Nanobody design against a Geodermatophilus anti-anti-sigma factor

This site on the Geodermatophilus anti-anti-sigma factor mixes arginines with hydrophobic side chains, next to a glycine-containing turn and a short strand. A binder has to cover the greasy parts while compensating any charged or polar groups it takes out of water.

Target: MTRSPVPPHPPGAVWLEPGNGGVVLHLRGEVDAATVARWEQDRPSTGTDGTAQGVVVAVDASAAAFLNSTGVALLVRETDAHRRAGGRPELRNPSRAVLQVLRLTGMAGLFDVVTD

Starting nanobody: EVQLQASGGGLVQAGGSLRLSCAASGRTNRLAFMAWFRQAPGKEREFVTAIDLYLDDTSYTDSVKGRFTISRDNAKNTVYLEMNSLKPEDTAVYYCATTTDLNIIDSRALSAYDYWGQGTQVTVSS

This is the structural model for those sequences.
Amino acid sequence: MTRSPVPPHPPGAVWLEPGNGGVVLHLRGEVDAATVARWEQDRPSTGTDGTAQGVVVAVDASAAAFLNSTGVALLVRETDAHRRAGGRPELRNPSRAVLQVLRLTGMAGLFDVVTD
Amino acid sequence: EVQLQASGGGLVQAGGSLRLSCAASGRTNRLAFMAWFRQAPGKEREFVTAIDLYLDDTSYTDSVKGRFTISRDNAKNTVYLEMNSLKPEDTAVYYCATTTDLNIIDSRALSAYDYWGQGTQVTVSS
């Protein structure tokens, strides 16, 4: 086999955008160990109560196709500051696969799931 | 706190049809599943059907598959049960139920549901 590997679909991504009342964590594609590793290398410094850009109040999962256990851990960790402050982070437009993984890991209840 | 109101029961001949409704009120923004259970005289309350309010996945007990259809409104606070080809063994009080637990493991179990409506009687005459 001599071909350079080309992923069958774009690599996953995670990034932050400003939002109402805090920051929104955006997911795209397959959020797996490689995606999380890239996030860890590039992520803004976090304080004790959130990211350097503010507290993550929501996760936009509308472009995420897949989330493994490493991706679940990322979501829970990055939204924990909002939860500790008494909030409940939104999970926006999760795919079937994303919501099912959160249910199977027992983590779906940590979010307010919002769909259009 | 969630309140449920079941309606639409009645008397119908075998082979007939009925449509039940279950309306939720109160804090309905986190409803995860809605379900119908039934209890015939002298029997335990048993699962009939459920709908996942986020994924629209449905499940049915075997004896009603192909005859009963669960559906919901766009606001996810009312569910309907369309019952066709009714049989005398479908005679029961029908209860609707809901839960706010997004992590429930078994949507068919009585213990999965925290909020219950008053029943509505369905009687199918031979």

Numbering is sequential along each chain and follows no antibody scheme. All structures are computed, and each gain or loss reflects how a structure prediction model rates the interface, with nothing measured. Changes are always in the binder, and each trial is compared with the template, the best design so far.

Trial 1. D57I replaces a CDR2 aspartate salt-bridged to target R96, and N103L replaces a CDR3 asparagine hydrogen-bonded to the backbone of target G106, A108 and G109. Predicted binding is far weaker, with no reliable pose. Neither hydrocarbon side chain can make those polar bonds, which probably explains the loss.

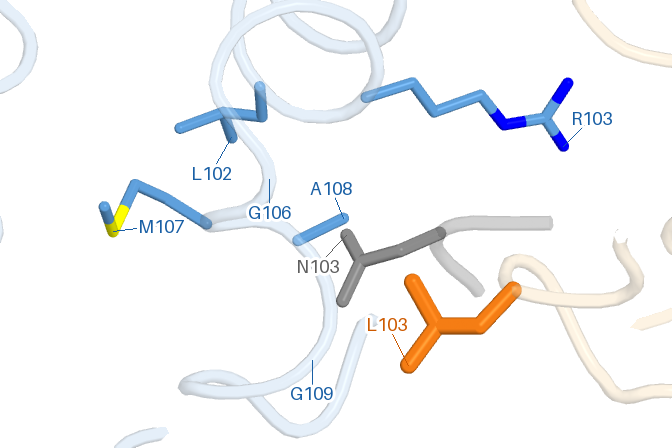
N103L beside target G106, A108 and G109, with the old side chain gray, the new one orange and target residues blue. Dashes in these pictures mark polar contacts in a single prediction; the discussion ignores those that don't recur across predictions.

Trial 2. N29S in CDR1 and R108S in CDR3 change residues with no steady hold on the target. The variant is predicted to bind more weakly, and its placement is uncertain. Direct contacts do not explain this.

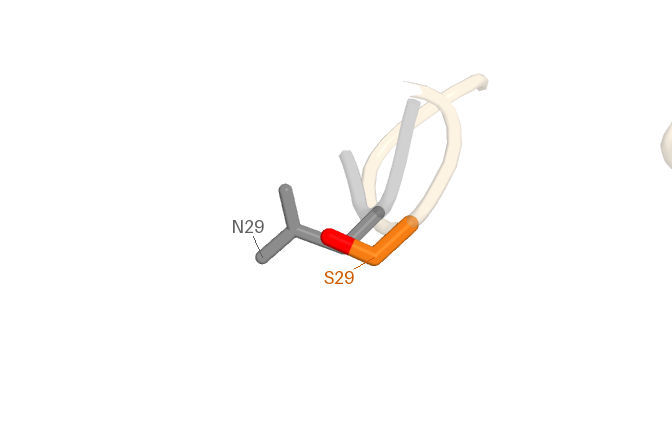
N29S, with no target residue close enough to draw.

Trial 3. D101N and A109P change two CDR3 residues that make no lasting target contact. The result is a predicted gain, and both enter the template. Neither new residue engages the target, but binder R30 adds a hydrogen bond to the target G109 backbone, binder L102 trades target V113 for G109, and binder I105 settles against target R103. Binder N103 stops packing against target A108. Removing a charge or stiffening the loop may reposition CDR3.

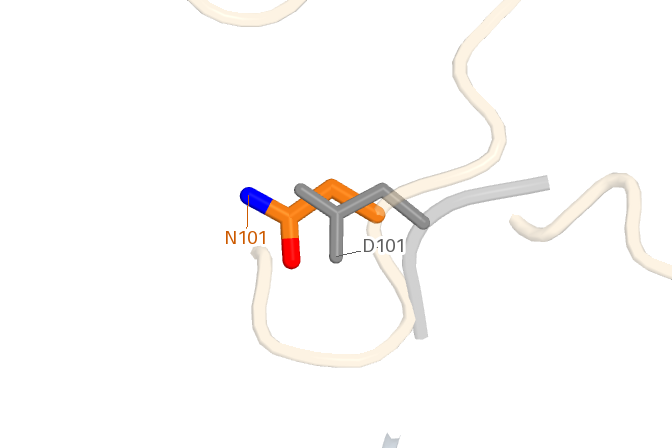
D101N, with no target residue nearby.

Trial 4. D52S removes a CDR2 salt bridge to target R103, while I104E puts an acid where a CDR3 isoleucine grazes the same arginine. A large predicted loss follows, and the model cannot place the binder with confidence. Serine is short and neutral, and the new glutamate apparently cannot take over the charge pairing.

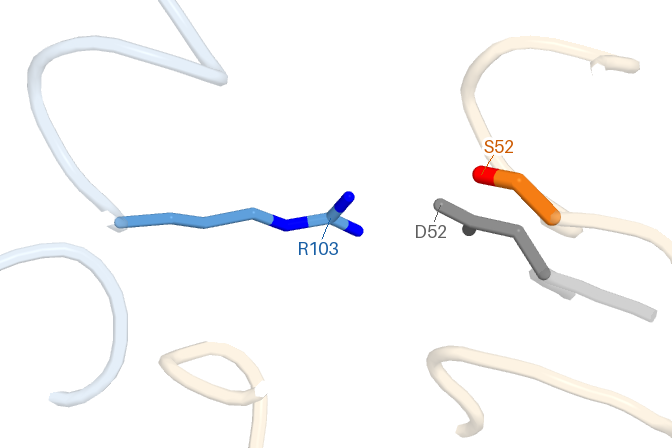
D52S and target R103.

Trial 5. R30E reverses the charge of a CDR1 arginine that pairs with target D112, bonds to the G109 and F111 backbone, and lies against the like-charged R88. N103W replaces the asparagine bonded to the target G106 and A108 backbone. Predicted binding is much weaker, without a dependable pose. Glutamate might suit target R88, but it would repel D112 and cannot donate hydrogen bonds, while tryptophan may be too bulky for the turn.

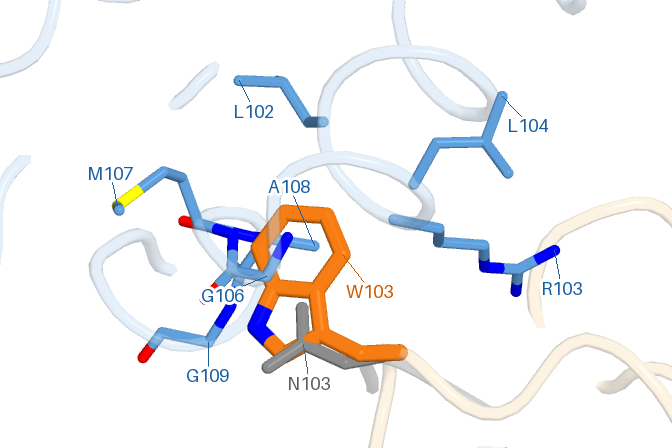
N103W near target G106, A108 and G109, with the variant laid onto the earlier design's pose.

Trial 6. D52Q neutralizes the partner of target R103, and N103R lengthens the residue bonded to the target's turn. This pair is predicted to bind far more weakly, and no convincing pose emerges. Glutamine lacks the charge for a salt bridge, and arginine would bring positive charge to an already arginine-rich site.

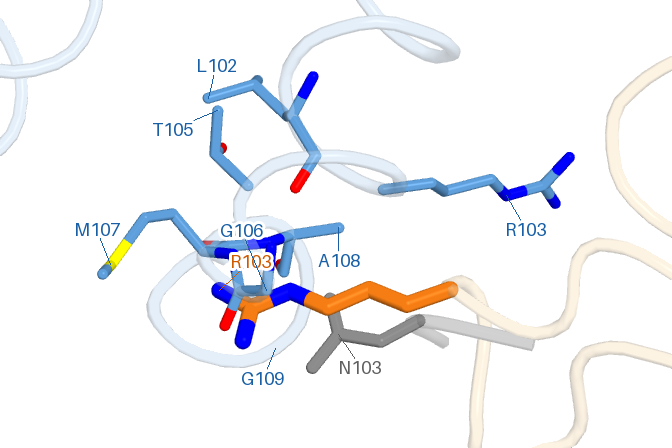
N103R near target R103, G106 and A108, overlaid on the earlier design's pose.

Trial 7. N103I replaces the amide that bonds to target G106 and A108, and I104D replaces the isoleucine brushing target R103. The predicted loss is large and the binding mode unresolved. Isoleucine's side chain offers the target backbone no hydrogen bonds, a plausible cause, although the aspartate may contribute.

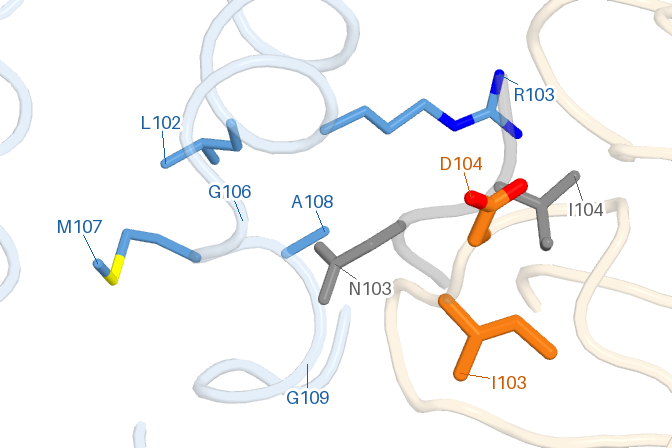
N103I and I104D with target R103, G106 and A108.

Trial 8. D52M removes the acid facing target R103. L102V shortens a CDR3 leucine that rests on target A108 and G109 and bonds through its backbone to R103. Predicted binding falls sharply, leaving no trustworthy pose. Methionine cannot balance the arginine's charge, and valine may not reach the leucine's packing partners.

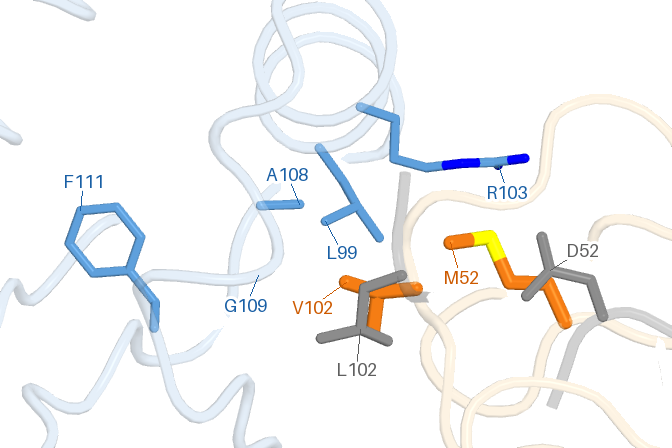
L102V and D52M with target L99, R103, A108 and G109.

Trial 9. D57N turns the acid paired with target R96 into an amide, and I105L reshapes the CDR3 side chain lying on target R103 and L104. The design is predicted to bind much more weakly, with its position in doubt. Both changes preserve size, suggesting that charge at 57, branching at 105, or both matter.

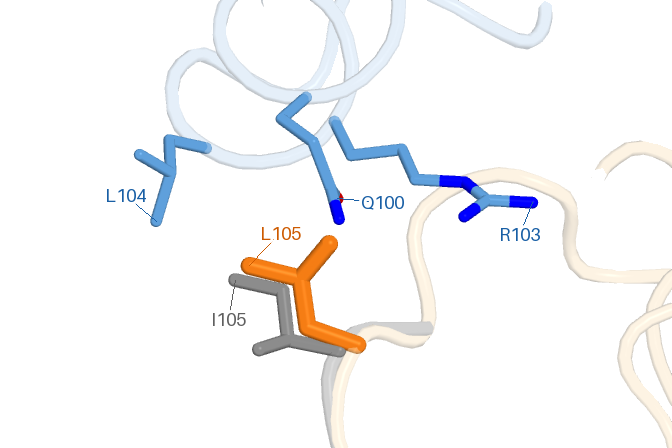
I105L near target Q100, R103 and L104, superposed on the earlier design's pose.

Trial 10. L55V shortens a CDR2 leucine resting on target R96 and L99, and D57E lengthens the acid paired with R96. Predicted binding is far weaker. The glutamate keeps the salt bridge and also packs against R96, but the valine no longer reaches L99, and binder R30 loses its bond to target G109. Keeping the charge pair seems insufficient when the neighboring packing is lost.

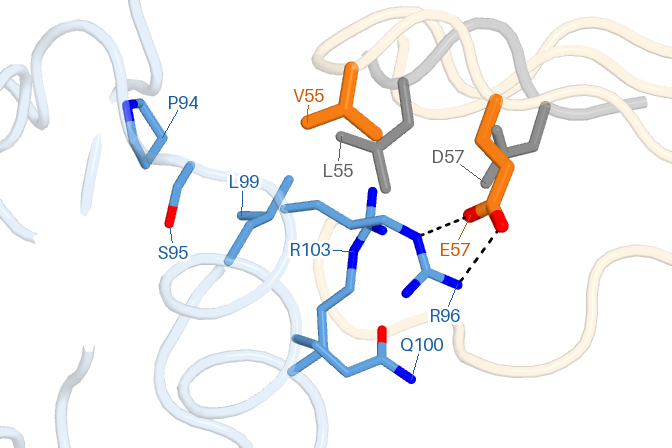
L55V and D57E with target R96, L99 and Q100.

Trial 11. Y54L replaces a CDR2 tyrosine touching target V113, and I105R replaces the isoleucine on target R103 and L104. The outcome is a large predicted loss. The leucine meets target L99 instead, and the arginine bonds to the R103 and L104 backbone while staying against L104. However, binder R30 loses contact with target R88 and G109, and binder L102 also leaves G109. The new bonds may come at the cost of the wider fit.

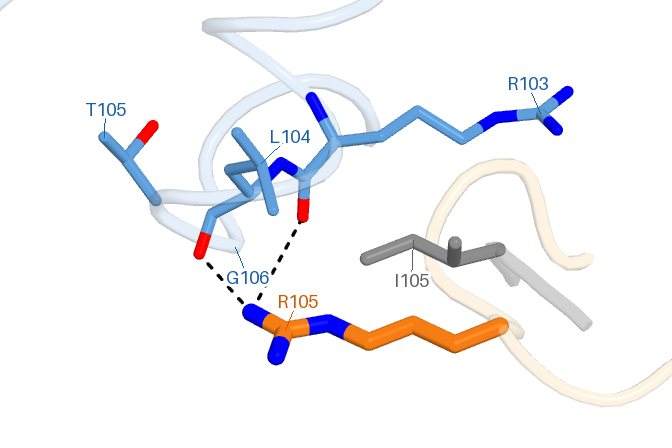
I105R with target R103, L104, T105 and G106.

Trial 12. S107P and L110I change CDR3 residues that have no persistent contact with the target. The variant is predicted to bind more tightly and becomes the template. Neither new side chain engages the target, so contacts leave the gain unexplained. Proline and a β-branched isoleucine both restrict the backbone and may help hold the loop in shape.

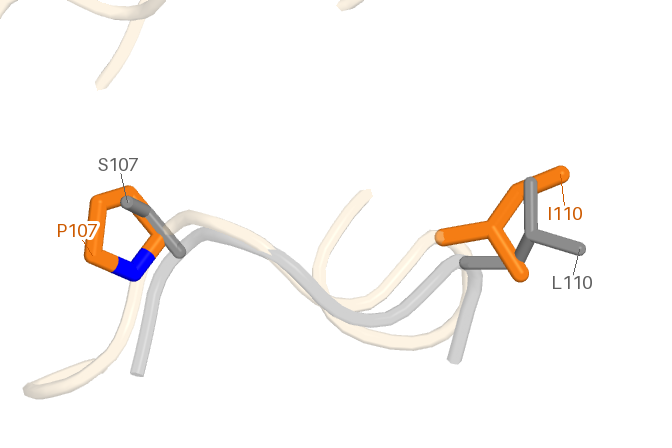
S107P and L110I, with no target residue within drawing range.

Trial 13. F33E replaces a CDR1 phenylalanine that only skims target R103, and D57Y replaces the acid paired with target R96. Predicted binding is much weaker, and no pose is well supported. Tyrosine cannot keep the salt bridge, and the phenylalanine may have helped support the binder's own loops.

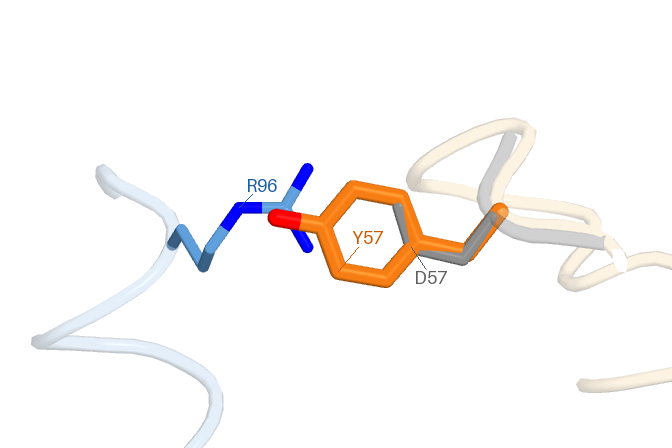
D57Y and target R96, with the variant placed on the earlier design's pose.

Trial 14. L55D replaces the leucine that now covers target R96, L99 and Q100, and I104E replaces the isoleucine at the edge of target R103. The pair is predicted to bind more weakly. Binder D55 and D52 both gain salt bridges to target R96, while the glutamate still only grazes R103. The leucine's packing is gone, binder R30 loses its bond to target F111, and binder L102 leaves target A108. Extra charge pairing apparently does not repay these losses.

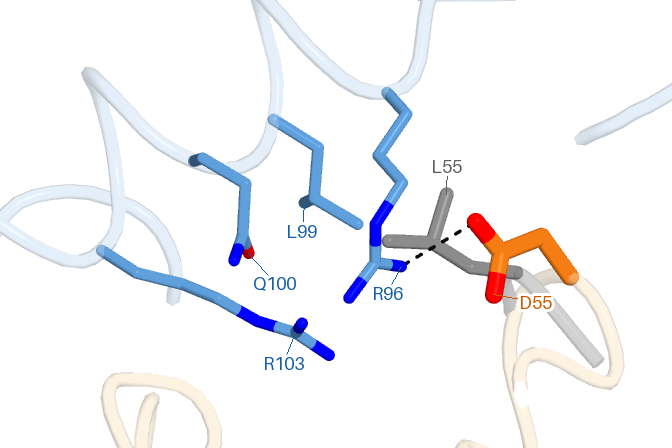
L55D with target R96, L99, Q100 and R103.

Trial 15. L55I moves the branch of the leucine lying on target R96, L99 and Q100, and I105S shrinks the residue against target R103 and L104. There is a large predicted loss. The new isoleucine retains only R96, and the serine hardly reaches either partner. Thinner packing at both places is the likely reason.

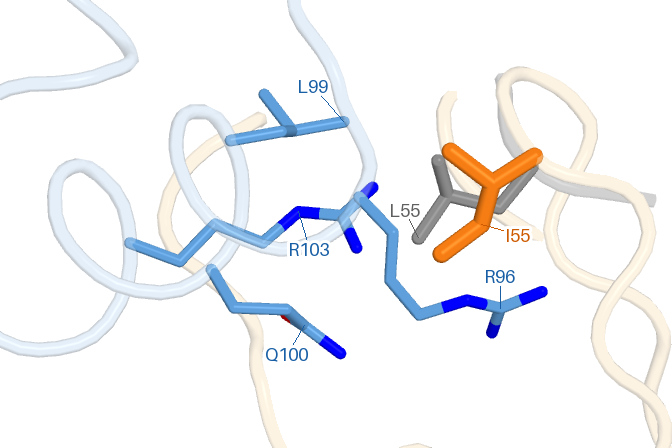
L55I with target R96, L99, Q100 and R103.

Trial 16. D52S removes the salt bridge to target R103, and L55I again alters the leucine spanning target R96, L99 and Q100. Predicted binding is far weaker, with no credible pose. L55I still allowed a pose in trial 15, as did I104E in trial 14, so their loss of pose alongside D52S points toward the missing aspartate.

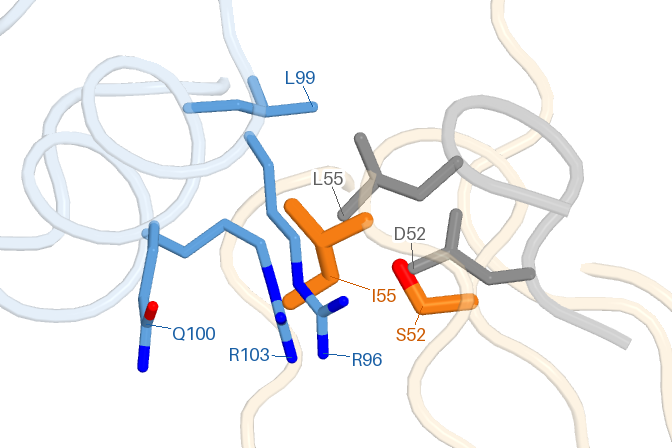
L55I and D52S with target R96, L99, Q100 and R103.

Trial 17. D52G deletes the side chain paired with target R103, and I104L alters the light contact with that arginine. This variant is predicted to bind much more weakly and cannot be placed reliably. Every replacement of binder D52 shares this result, suggesting that its charge anchors the interface, though none is tested alone.

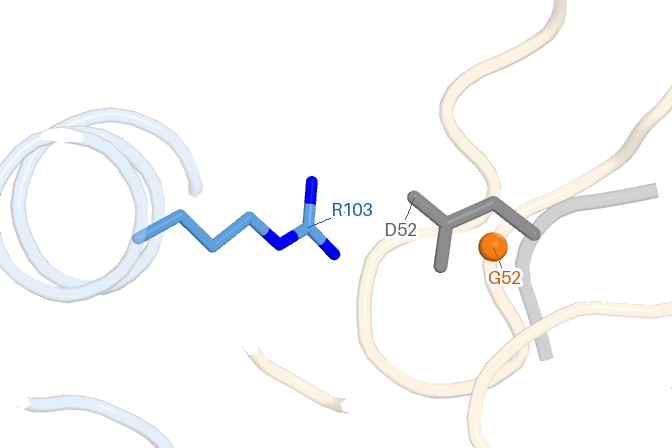
D52G and target R103.

The best design is the template from trial 12, carrying D101N, S107P, A109P and L110I. It has a confident modelled interface and is predicted to bind far more tightly than the start.

Final nanobody: EVQLQASGGGLVQAGGSLRLSCAASGRTNRLAFMAWFRQAPGKEREFVTAIDLYLDDTSYTDSVKGRFTISRDNAKNTVYLEMNSLKPEDTAVYYCATTTNLNIIDPRPISAYDYWGQGTQVTVSS

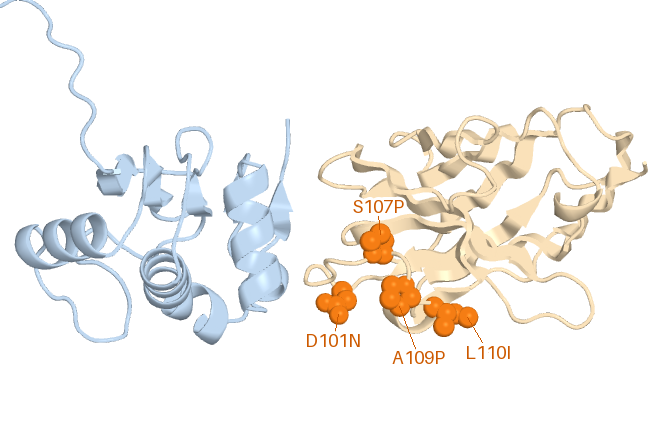
The final complex, with the target pale blue, the binder pale orange and side chains that differ from the start as orange spheres.

Because the changes come in pairs, each position's role is an inference. The predictions favor aspartates at binder 52 and 57, facing target R103 and R96, and an arginine at 30 that reaches target D112 and the nearby backbone. At binder 103 they favor asparagine, whose small amide bonds to the turn at target G106 and A108.

For packing, they favor leucine at binder 55 over target R96, L99 and Q100, tyrosine at 54 against L99 and V113, leucine at 102 against A108 and V113, and isoleucine at 105 on R103 and L104. They argue against neutralizing the two acids, reversing the charge at 30, putting bulky or hydrophobic groups at 103, or shortening or rebranching the packing residues. The predicted gains come from keeping these contact residues and changing CDR3 positions away from the target, with a proline in each successful pair.